A phenylalanine on an exposed edge strand was the landmark of this site, with its backbone open to pairing and its ring open to packing. The target was a MaoC-like domain-containing protein from Rhodospirillales, and the binder was a 71-residue minibinder. All structures, and all calls on whether binding rose, fell or held steady, came from computation rather than experiment.

Target sequence: MAGLSVGERFEQVVTFDEAGARAFAALVGDFNPAHHDEDFASKGRFGGLIISGTQSTGMMMAMTATYLAGKGKALGLDYSFKFRKAVRMGESVTMAWEVTHVTAKPGLGDIIDMTGTLTVHSTGEVAVTGTGKAVLLADQAAE

Starting binder: DADGLAFRVRFEFDPDDLDDDGYAAQNIEMMVAFLRIQLQELVDNGFITEEQMEQALDDFRENGDAYVELS

Backbone model:
Amino acid sequence: MAGLSVGERFEQVVTFDEAGARAFAALVGDFNPAHHDEDFASKGRFGGLIISGTQSTGMMMAMTATYLAGKGKALGLDYSFKFRKAVRMGESVTMAWEVTHVTAKPGLGDIIDMTGTLTVHSTGEVAVTGTGKAVLLADQAAE
Amino acid sequence: DADGLAFRVRFEFDPDDLDDDGYAAQNIEMMVAFLRIQLQELVDNGFITEEQMEQALDDFRENGDAYVELS
């Protein structure tokens, strides 16, 4: 089985649609008009509906879980995100992660450190930067 | 043995670009709801206590940083 290498990169393109954003906000109990009411949102600082940072970063974290599941059993451990710009409803973005360190932990598996970005296609701007840490478990670490 | 392992989710907001009337606060509260689900799973599996979960959620509300060591 191939493990992960420093510099390994994975990404996805996401287009945020209103139905998905409303469903996510409702699932987590967020009825903030900025995410639901276009008339209210259009009068605010951002001039329209915006995508919640929770949805965008939740998707970025899920990317790492999905990618690492193709390598073996994995657990996400530590994520930090810096929000630089709002992302508007309807935008397409590229969410990307790059492996920065791989540290073997005997008896457990590999600790994987990553850096991530969310880049907005319409402007070329990075709206979110992040770091992630996960463990890729060794087979014998399972019960 | 989870020695040296911790759960963490941390948000930072650029004050020059995103310091508006509640953008940060709304994203913080939205993540609290999401984090409660994830932290509750850790409680249910015995990695942390309910008190540790509530403290981590309170810390996230105050500082944007939920951190708890696994046991």
């Amino acid at each position: 089985m191939a493990g992960l290498s420093v510099g390994e990169r994975f990404e996805q393109v996401v287009t945020f649609d209103e139905a998905g954003a409303r469903a996510f906000a409702a699932l987590v109990g967020d009825f903030n008009p900025a995410h639901h009411d276009e008339d209210f949102a259009s009068k605010g600082r951002f001039g329209g509906l915006i995508i919640s940072g929770t949805q965008s970063t939740g998707m970025m974290m899920a990317m790492t879980a999905t990618y690492l599941a193709g390598k073996g059993k994995a657990l996400g451990l530590d994520y930090s995100f810096k929000f630089r710009k709002a992302v508007r409803m309807g935008e397409s973005v590229t969410m990307a992660w790059e492996v920065t360190h791989v540290t073997a932990k005997p008896g457990l598996g590999d600790i994987i450190d990553m850096t991530g970005t969310l880049t907005v296609h319409s402007t070329g701007e990075v709206a979110v930067t992040g770091t992630g840490k996960a463990v890729l478990l060794a087979d014998q670490a399972a019960e | 043995d989870a020695d040296g392992l911790a759960f963490r989710v941390r948000f930072e907001f650029d004050p020059d670009d995103l310091d508006d009337d509640g953008y940060a606060a709304q994203n913080i509260e939205m993540m609290v709801a999401f984090l409660r689900i994830q932290l509750q799973e850790l409680v249910d599996n015995g990695f942390i206590t309910e008190e540790q979960m509530e403290q981590a959620l309170d810390d996230f509300r105050e500082n944007g940083d939920a951190y708890v060591e696994l046991s």

That phenylalanine was the target's Phe83. In the starting model, binder residues 8 to 14 ran alongside the target strand, making backbone hydrogen bonds to Leu77, Tyr79, Phe81 and Phe83. The following binder loop lay against target Arg45, Phe46 and Lys85, and the binder's first helix covered the region around target Asn32, Gly53 and Thr54. Each variant below was built on the incumbent, meaning the best design up to that point, and compared with it. All replacements were in the binder.

D16R with L18Y was predicted to be tolerated, with no real gain, so the starting design stayed. In the binder loop, Leu18 had nestled among target Phe46, Phe83, Arg84, Lys85 and Ala86. Tyrosine packed only against Phe83 and Lys85, but added a hydrogen bond to the Lys85 backbone. The backbone of binder Arg16 bonded to target Arg45 as that of binder Asp17 let go. These trades may simply have cancelled.

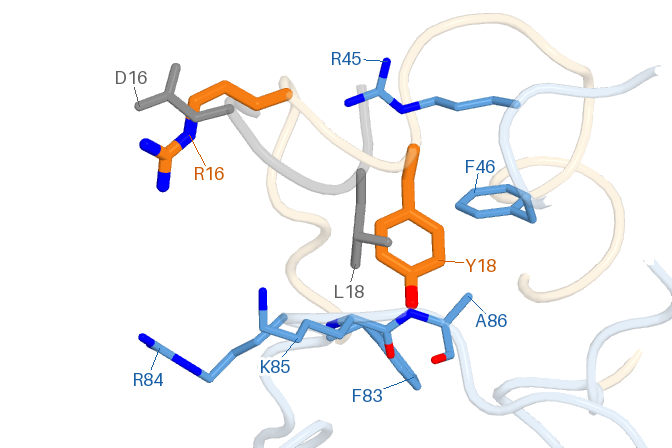
D16R and L18Y near target Arg45, Phe46, Phe83 and Lys85, with old side chains in gray, new ones in orange and target residues in blue. Each close-up shows one of several predicted models, with close polar atoms joined by dashes; the description keeps to bonds found in a majority of the models.

N27E was predicted to improve binding and became the incumbent. From the binder helix, Asn27 had hydrogen-bonded to the backbone of target Gly53. Glutamate kept that bond and also reached target Ser52 and Thr54, including the Thr54 backbone. Hydroxyls and backbone NH groups near the start of a helix make a good home for a carboxylate, which probably explained the gain.

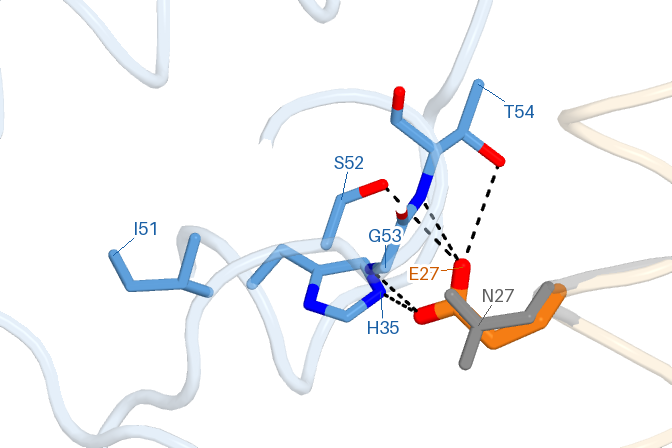
N27E beside target His35, Ser52, Gly53 and Thr54.

For D1S plus F13I, predicted affinity was lower, and both were dropped. The binder's first residue only grazed the target loop around Leu108 in either form. On the binder strand, Phe13 had packed against target Phe83, whereas the shorter isoleucine hardly reached it. Binder Phe11 also lost target Phe81, and binder Asp17 lost its salt bridge to target Lys85. Position 13 seemed the likelier cause, though it was not tested alone.

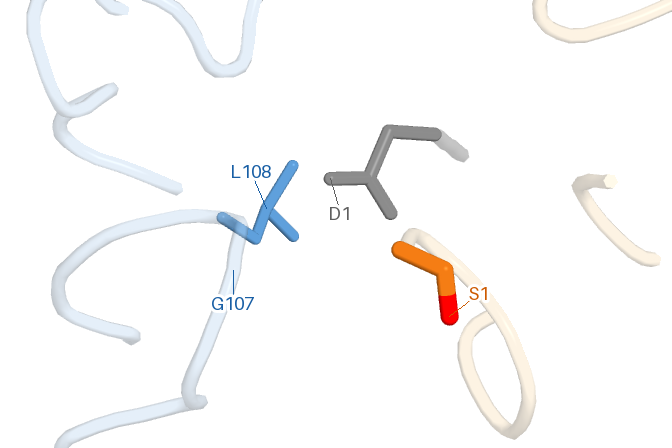
D1S next to target Gly107 and Leu108.

R10K and L18F together were predicted to be advantageous and were carried forward. Binder Lys10 did what arginine had done, pairing its backbone with target Tyr79 and Phe81 and resting on Ser80. Binder Phe18 kept the contacts with target Phe83 through Ala86 and recovered Phe46, which leucine no longer touched in the incumbent. A larger ring may have filled this aromatic corner better, but the two replacements were not separated.

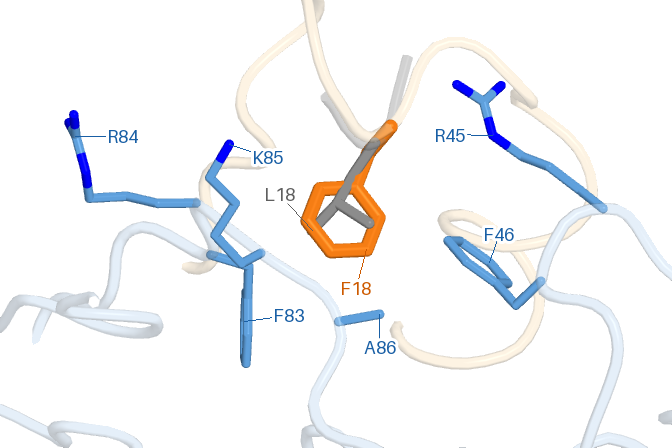
L18F among target Phe46, Phe83, Arg84, Lys85 and Ala86.

Combining K10L with F13A was predicted to be severely damaging, and the incumbent stood. No reliable bound arrangement emerged, so there were no new contacts to inspect. Leucine removed a charge from the binder strand beside target Ser80, and alanine removed the ring that had lain on target Phe83. This second setback involving position 13 suggested that the ring mattered.

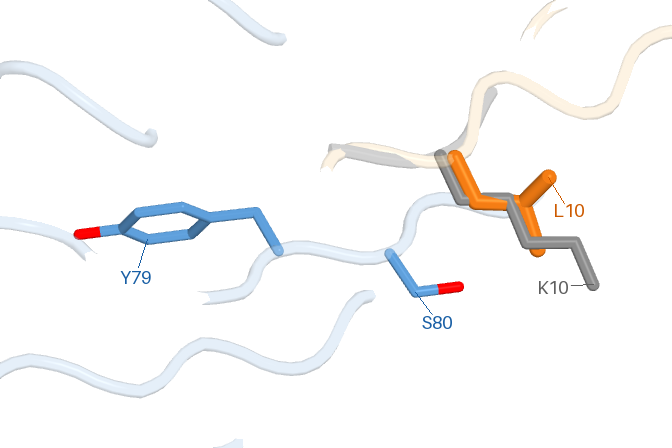
K10L alongside target Tyr79 and Ser80.

M30A by itself was predicted to be harmless, but offered no advantage and was not adopted. Met30 of the binder helix had packed against target Asp30 and Thr54, and alanine kept only Asp30. Nearby, binder Glu27 lost target Ser52 and sat close to the like-charged Asp30, while binder Tyr23 picked up target Asn32. The long methionine appeared dispensable.

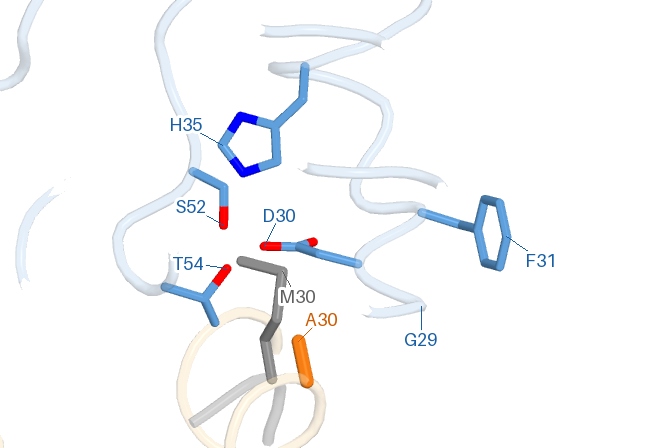
M30A near target Asp30, His35, Ser52 and Thr54.

The variant carrying R8Y, D14Y, E27H and M31K was predicted to impair binding greatly and was discarded. Both tyrosines preserved the binder strand's backbone pairing. In the helix, however, Glu27 had been bonding to target His35, Ser52, Gly53 and Thr54, and histidine retained only His35. Binder Lys31 still lay on target Thr54, but brought a charge where methionine had been nonpolar. Either helix replacement could plausibly have hurt, and with four at once the blame could not be assigned.

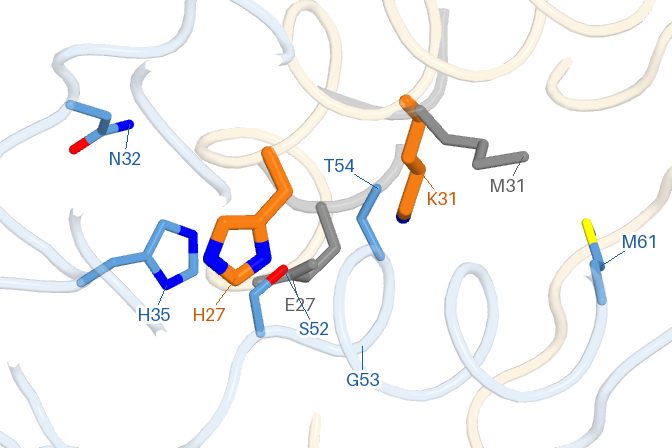
E27H and M31K facing target His35, Ser52, Gly53 and Thr54.

With L5I and E27K, predicted affinity was far lower, and the pair was rejected. The model could not place the binder with any certainty. In the incumbent, binder Leu5 had packed against target Leu77, Lys105 and Ile111, and isoleucine was a modest change of shape. Lysine at 27 was more drastic, since it offered a hydrogen-bond donor to target groups that had been holding an acceptor.

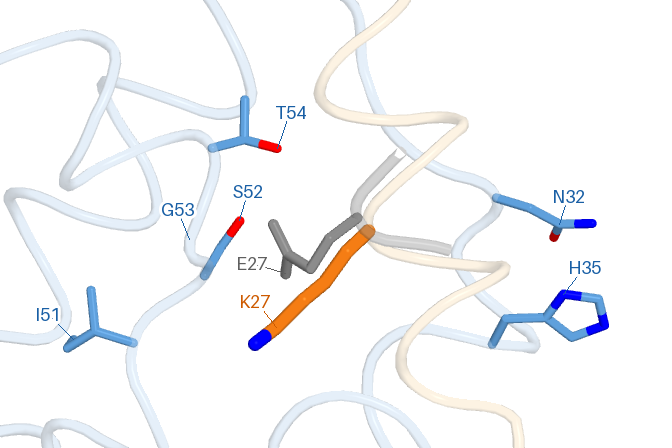
E27K by target His35, Ser52, Gly53 and Thr54.

Q26D paired with E27K was predicted to be very harmful too, again leaving no dependable complex and no change of incumbent. Binder Gln26 had hydrogen-bonded to target Asn32, but what aspartate did there could not be read. The charge reversal at 27 was common to this variant and the previous one, making it the natural suspect.

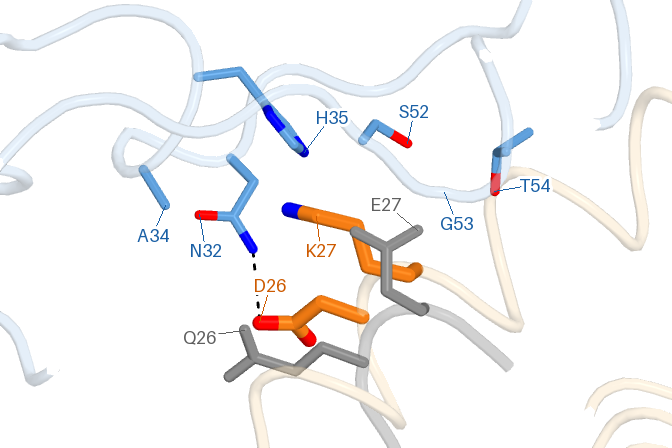
Q26D and E27K near target Asn32, His35, Ser52 and Thr54.

F11Y, D20K, Y23W and F34M, made together, were predicted to be highly damaging, and none was kept. Binder Tyr11 preserved the strand's packing and added a hydrogen bond to target Thr57, while position 20 had no lasting contact before or after. In the helix, Trp23 held target Phe46 and Ile50 but lost His35, and neighboring Gln26 came off target Asn32. Binder Met34 stayed on target Thr54 but exchanged Phe24 and Val28 for Met61. A poorer seat for the helix was one possible reading.

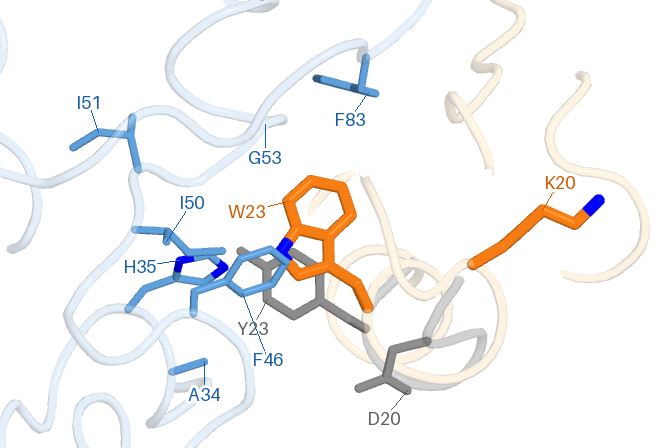
Y23W and D20K, with target His35, Phe46, Ile50 and Phe83.

F7L with E12D was predicted to impair binding, so the incumbent remained. Phe7, early in the binder strand, had packed against target Leu77, which leucine only brushed. Binder Asp12 kept glutamate's backbone bonds to target Phe81 and Phe83 and its contact with Lys82. Thinner nonpolar cover over Leu77 was the visible difference, although aspartate is also a poorer strand former.

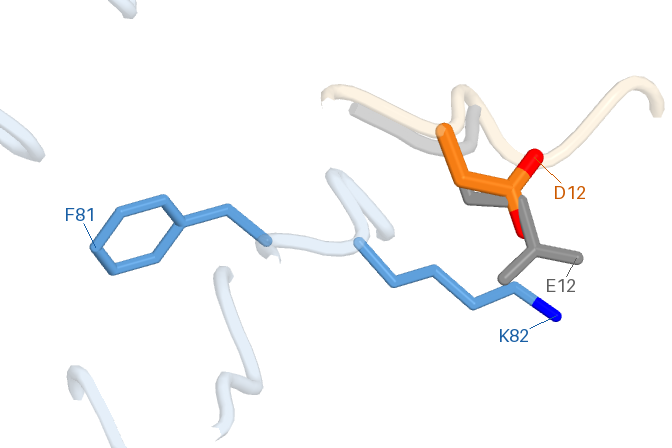
E12D against target Phe81 and Lys82.

Predicted affinity for F7E plus F18L was much lower, and the variant was set aside. Binder Glu7 made only glancing contact with target Leu75, Gly76 and Leu77, a nonpolar stretch with little to offer a charge. Leucine at 18 touched the same target residues as phenylalanine had, though binder Asp19 lost its salt bridge to target Arg45. The contacts pointed more toward position 7, without excluding a cost from the smaller side chain at 18.

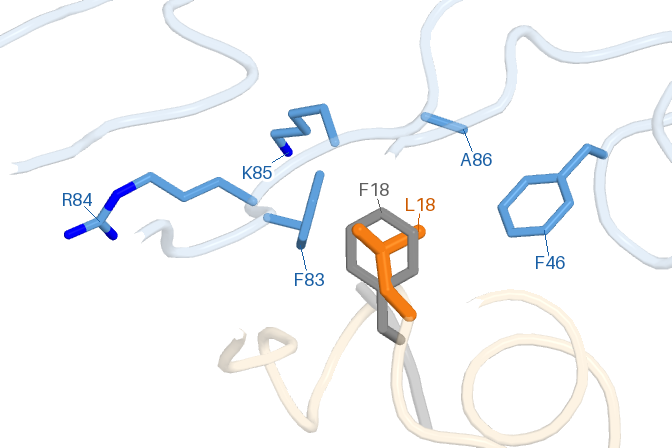
F18L among target Phe46, Phe83, Lys85 and Ala86.

L5F and F7S were jointly predicted to be harmful and went no further. Binder Phe5 stayed on target Leu77 but traded Lys105 and Ile111 for Leu108. Binder Ser7 still touched Leu77 and hydrogen-bonded to its backbone. Every variant that removed the Phe7 ring thus fared worse, which suggested that its bulk was useful, although each carried a second replacement.

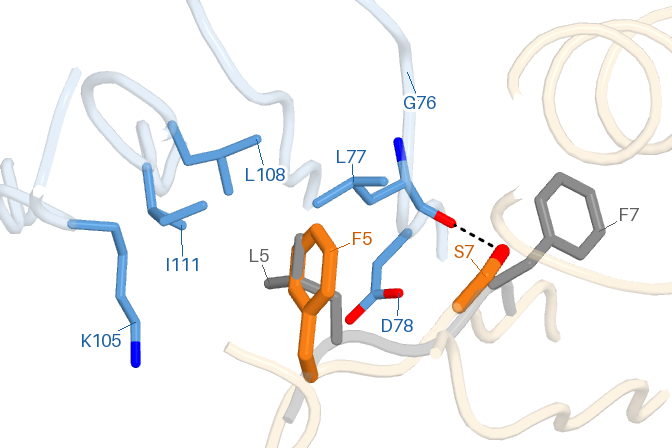
L5F and F7S around target Leu77, Lys105, Leu108 and Ile111.

V9L combined with M30A was predicted to be helpful and took over as the incumbent. On the binder strand, Val9 had scarcely reached target Tyr79, whereas leucine extended far enough to pack against target Met61 and Phe81. Binder Ala30 again kept only target Asp30, and binder Glu27 gave up its hydrogen bonds to target Thr54. Because M30A alone had been neutral on the same incumbent, the gain was attributable to Leu9, probably through better filling of nonpolar space.

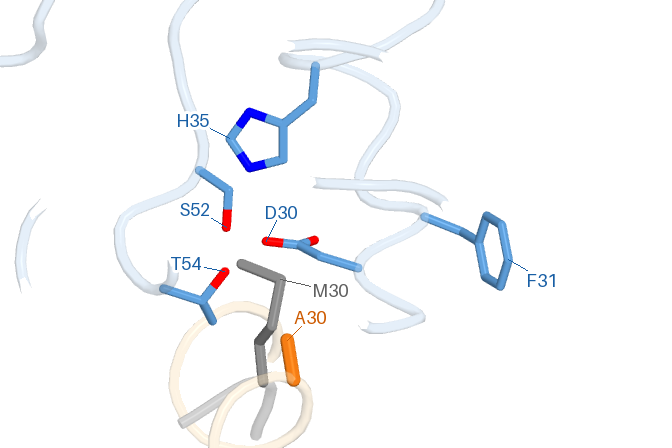
M30A beside target Asp30, His35, Ser52 and Thr54.

Y23R alone was predicted to be strongly damaging and was not retained. The ring of binder Tyr23 had spanned target Asn32, His35, Phe46 and Ile50, and arginine held on to Ile50 only. The binder loop also lost the salt bridge from Asp17 to target Lys85. A flexible, charged side chain was apparently a poor substitute for a flat ring on this partly nonpolar surface.

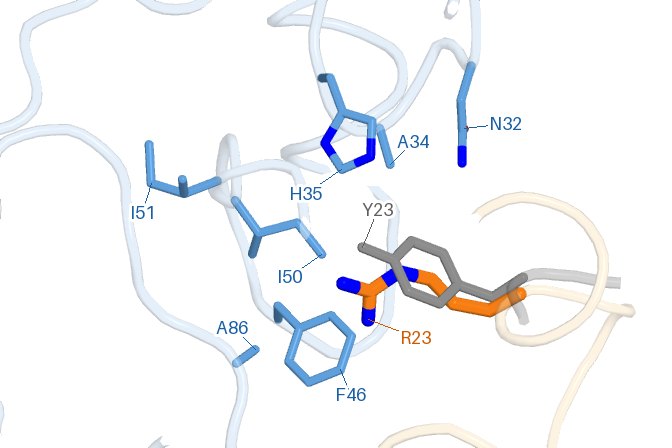
Y23R with target Asn32, His35, Phe46 and Ile50.

A2L together with F11I gave a higher predicted affinity, and both were kept. Near the binder's N-terminus, Leu2 just reached target Leu108, where alanine had made no consistent contact. Binder Ile11 kept target Phe81 and Phe83 but lost Thr57. Elsewhere, binder Met31 gained target Gly53 and binder Leu9 lost target Met61. Isoleucine's preference for strands may have helped, but the contacts did not clearly explain the gain.

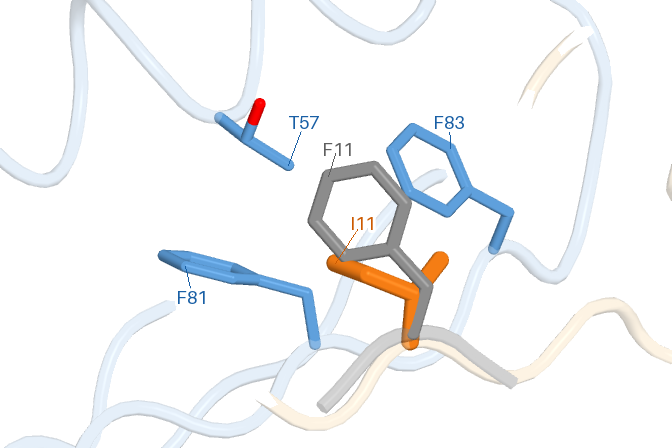
F11I facing target Thr57, Phe81 and Phe83.

L2M with I11D was predicted to impair binding severely, and the incumbent was unchanged. No credible docked structure was obtained. Methionine was a mild replacement at the fringe of the interface. Aspartate, by contrast, would have pressed a charge against the rings of target Phe81 and Phe83, the more probable cause.

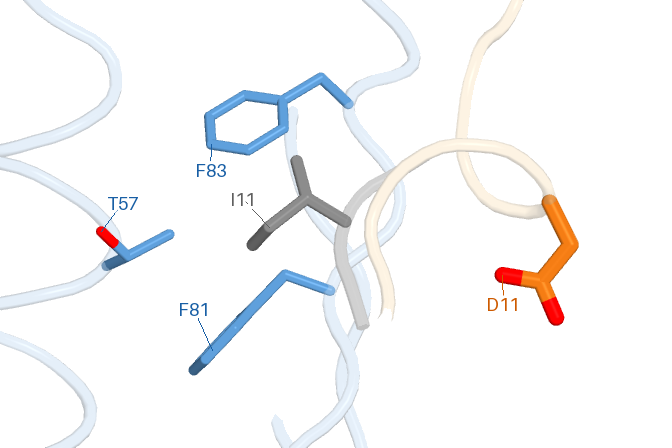
I11D near target Thr57, Phe81 and Phe83, with the variant laid onto the incumbent's pose.

D16A, A24K, Q26D and A33V as a set were predicted to be advantageous and were adopted. In the binder loop, Ala16 made a backbone hydrogen bond to target Arg45, which aspartate had only skimmed. In the helix, Asp26 bonded to target Asn32 as glutamine had, Val33 lightly touched target Val28, and position 24 stayed clear of the target. These small shifts singled out no replacement. They did show that Asp26 could be accommodated, reinforcing the suspicion that Lys27 had caused the earlier collapse.

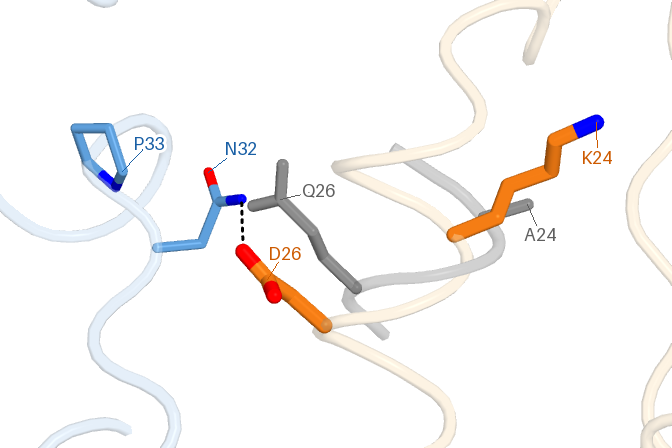
Q26D and A24K near target Asn32 and Pro33.

That variant was the best overall, with a confidently modelled interface and predicted binding far better than at the start. It carried A2L, V9L, R10K, F11I, D16A, L18F, A24K, Q26D, N27E, M30A and A33V.

Final binder: DLDGLAFRLKIEFDPADFDDDGYKADEIEAMVVFLRIQLQELVDNGFITEEQMEQALDDFRENGDAYVELS

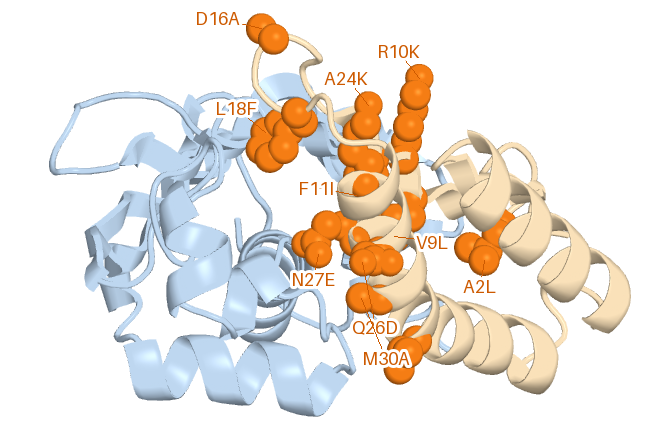
The whole final complex, with the target in pale blue, the binder in pale orange and side chains that differ from the start as orange spheres.

For this target, the predictions favored a binder strand paired with the backbone from Leu77 to Phe83 and backed by nonpolar side chains. The preferred set was leucine at binder position 9 reaching target Phe81, isoleucine at 11 on Phe81 and Phe83, and phenylalanine at 13 on Phe83. Leu5 and Phe7 near target Leu77 also seemed worth keeping, although Phe7 was not a steady contact in the final model. In the binder loop, the favored design placed Phe18 between target Phe46 and Phe83, with aspartates at 17 and 19 meeting target Lys85 and Arg45.

On the binder helix, the clearest preferences were tyrosine at 23, over target His35 and Ile50, and glutamate at 27, which ended up bonded to target His35 and the Gly53 backbone. Position 26 could meet target Asn32 with either glutamine or aspartate, Met31 and Phe34 covered target Thr54, and alanine sufficed at 30. The predictions argued most directly against arginine at 23. From variants with several replacements, they also cautioned against lysine or histidine at 27, acids at 7 or 11, and smaller side chains at 7 or 13.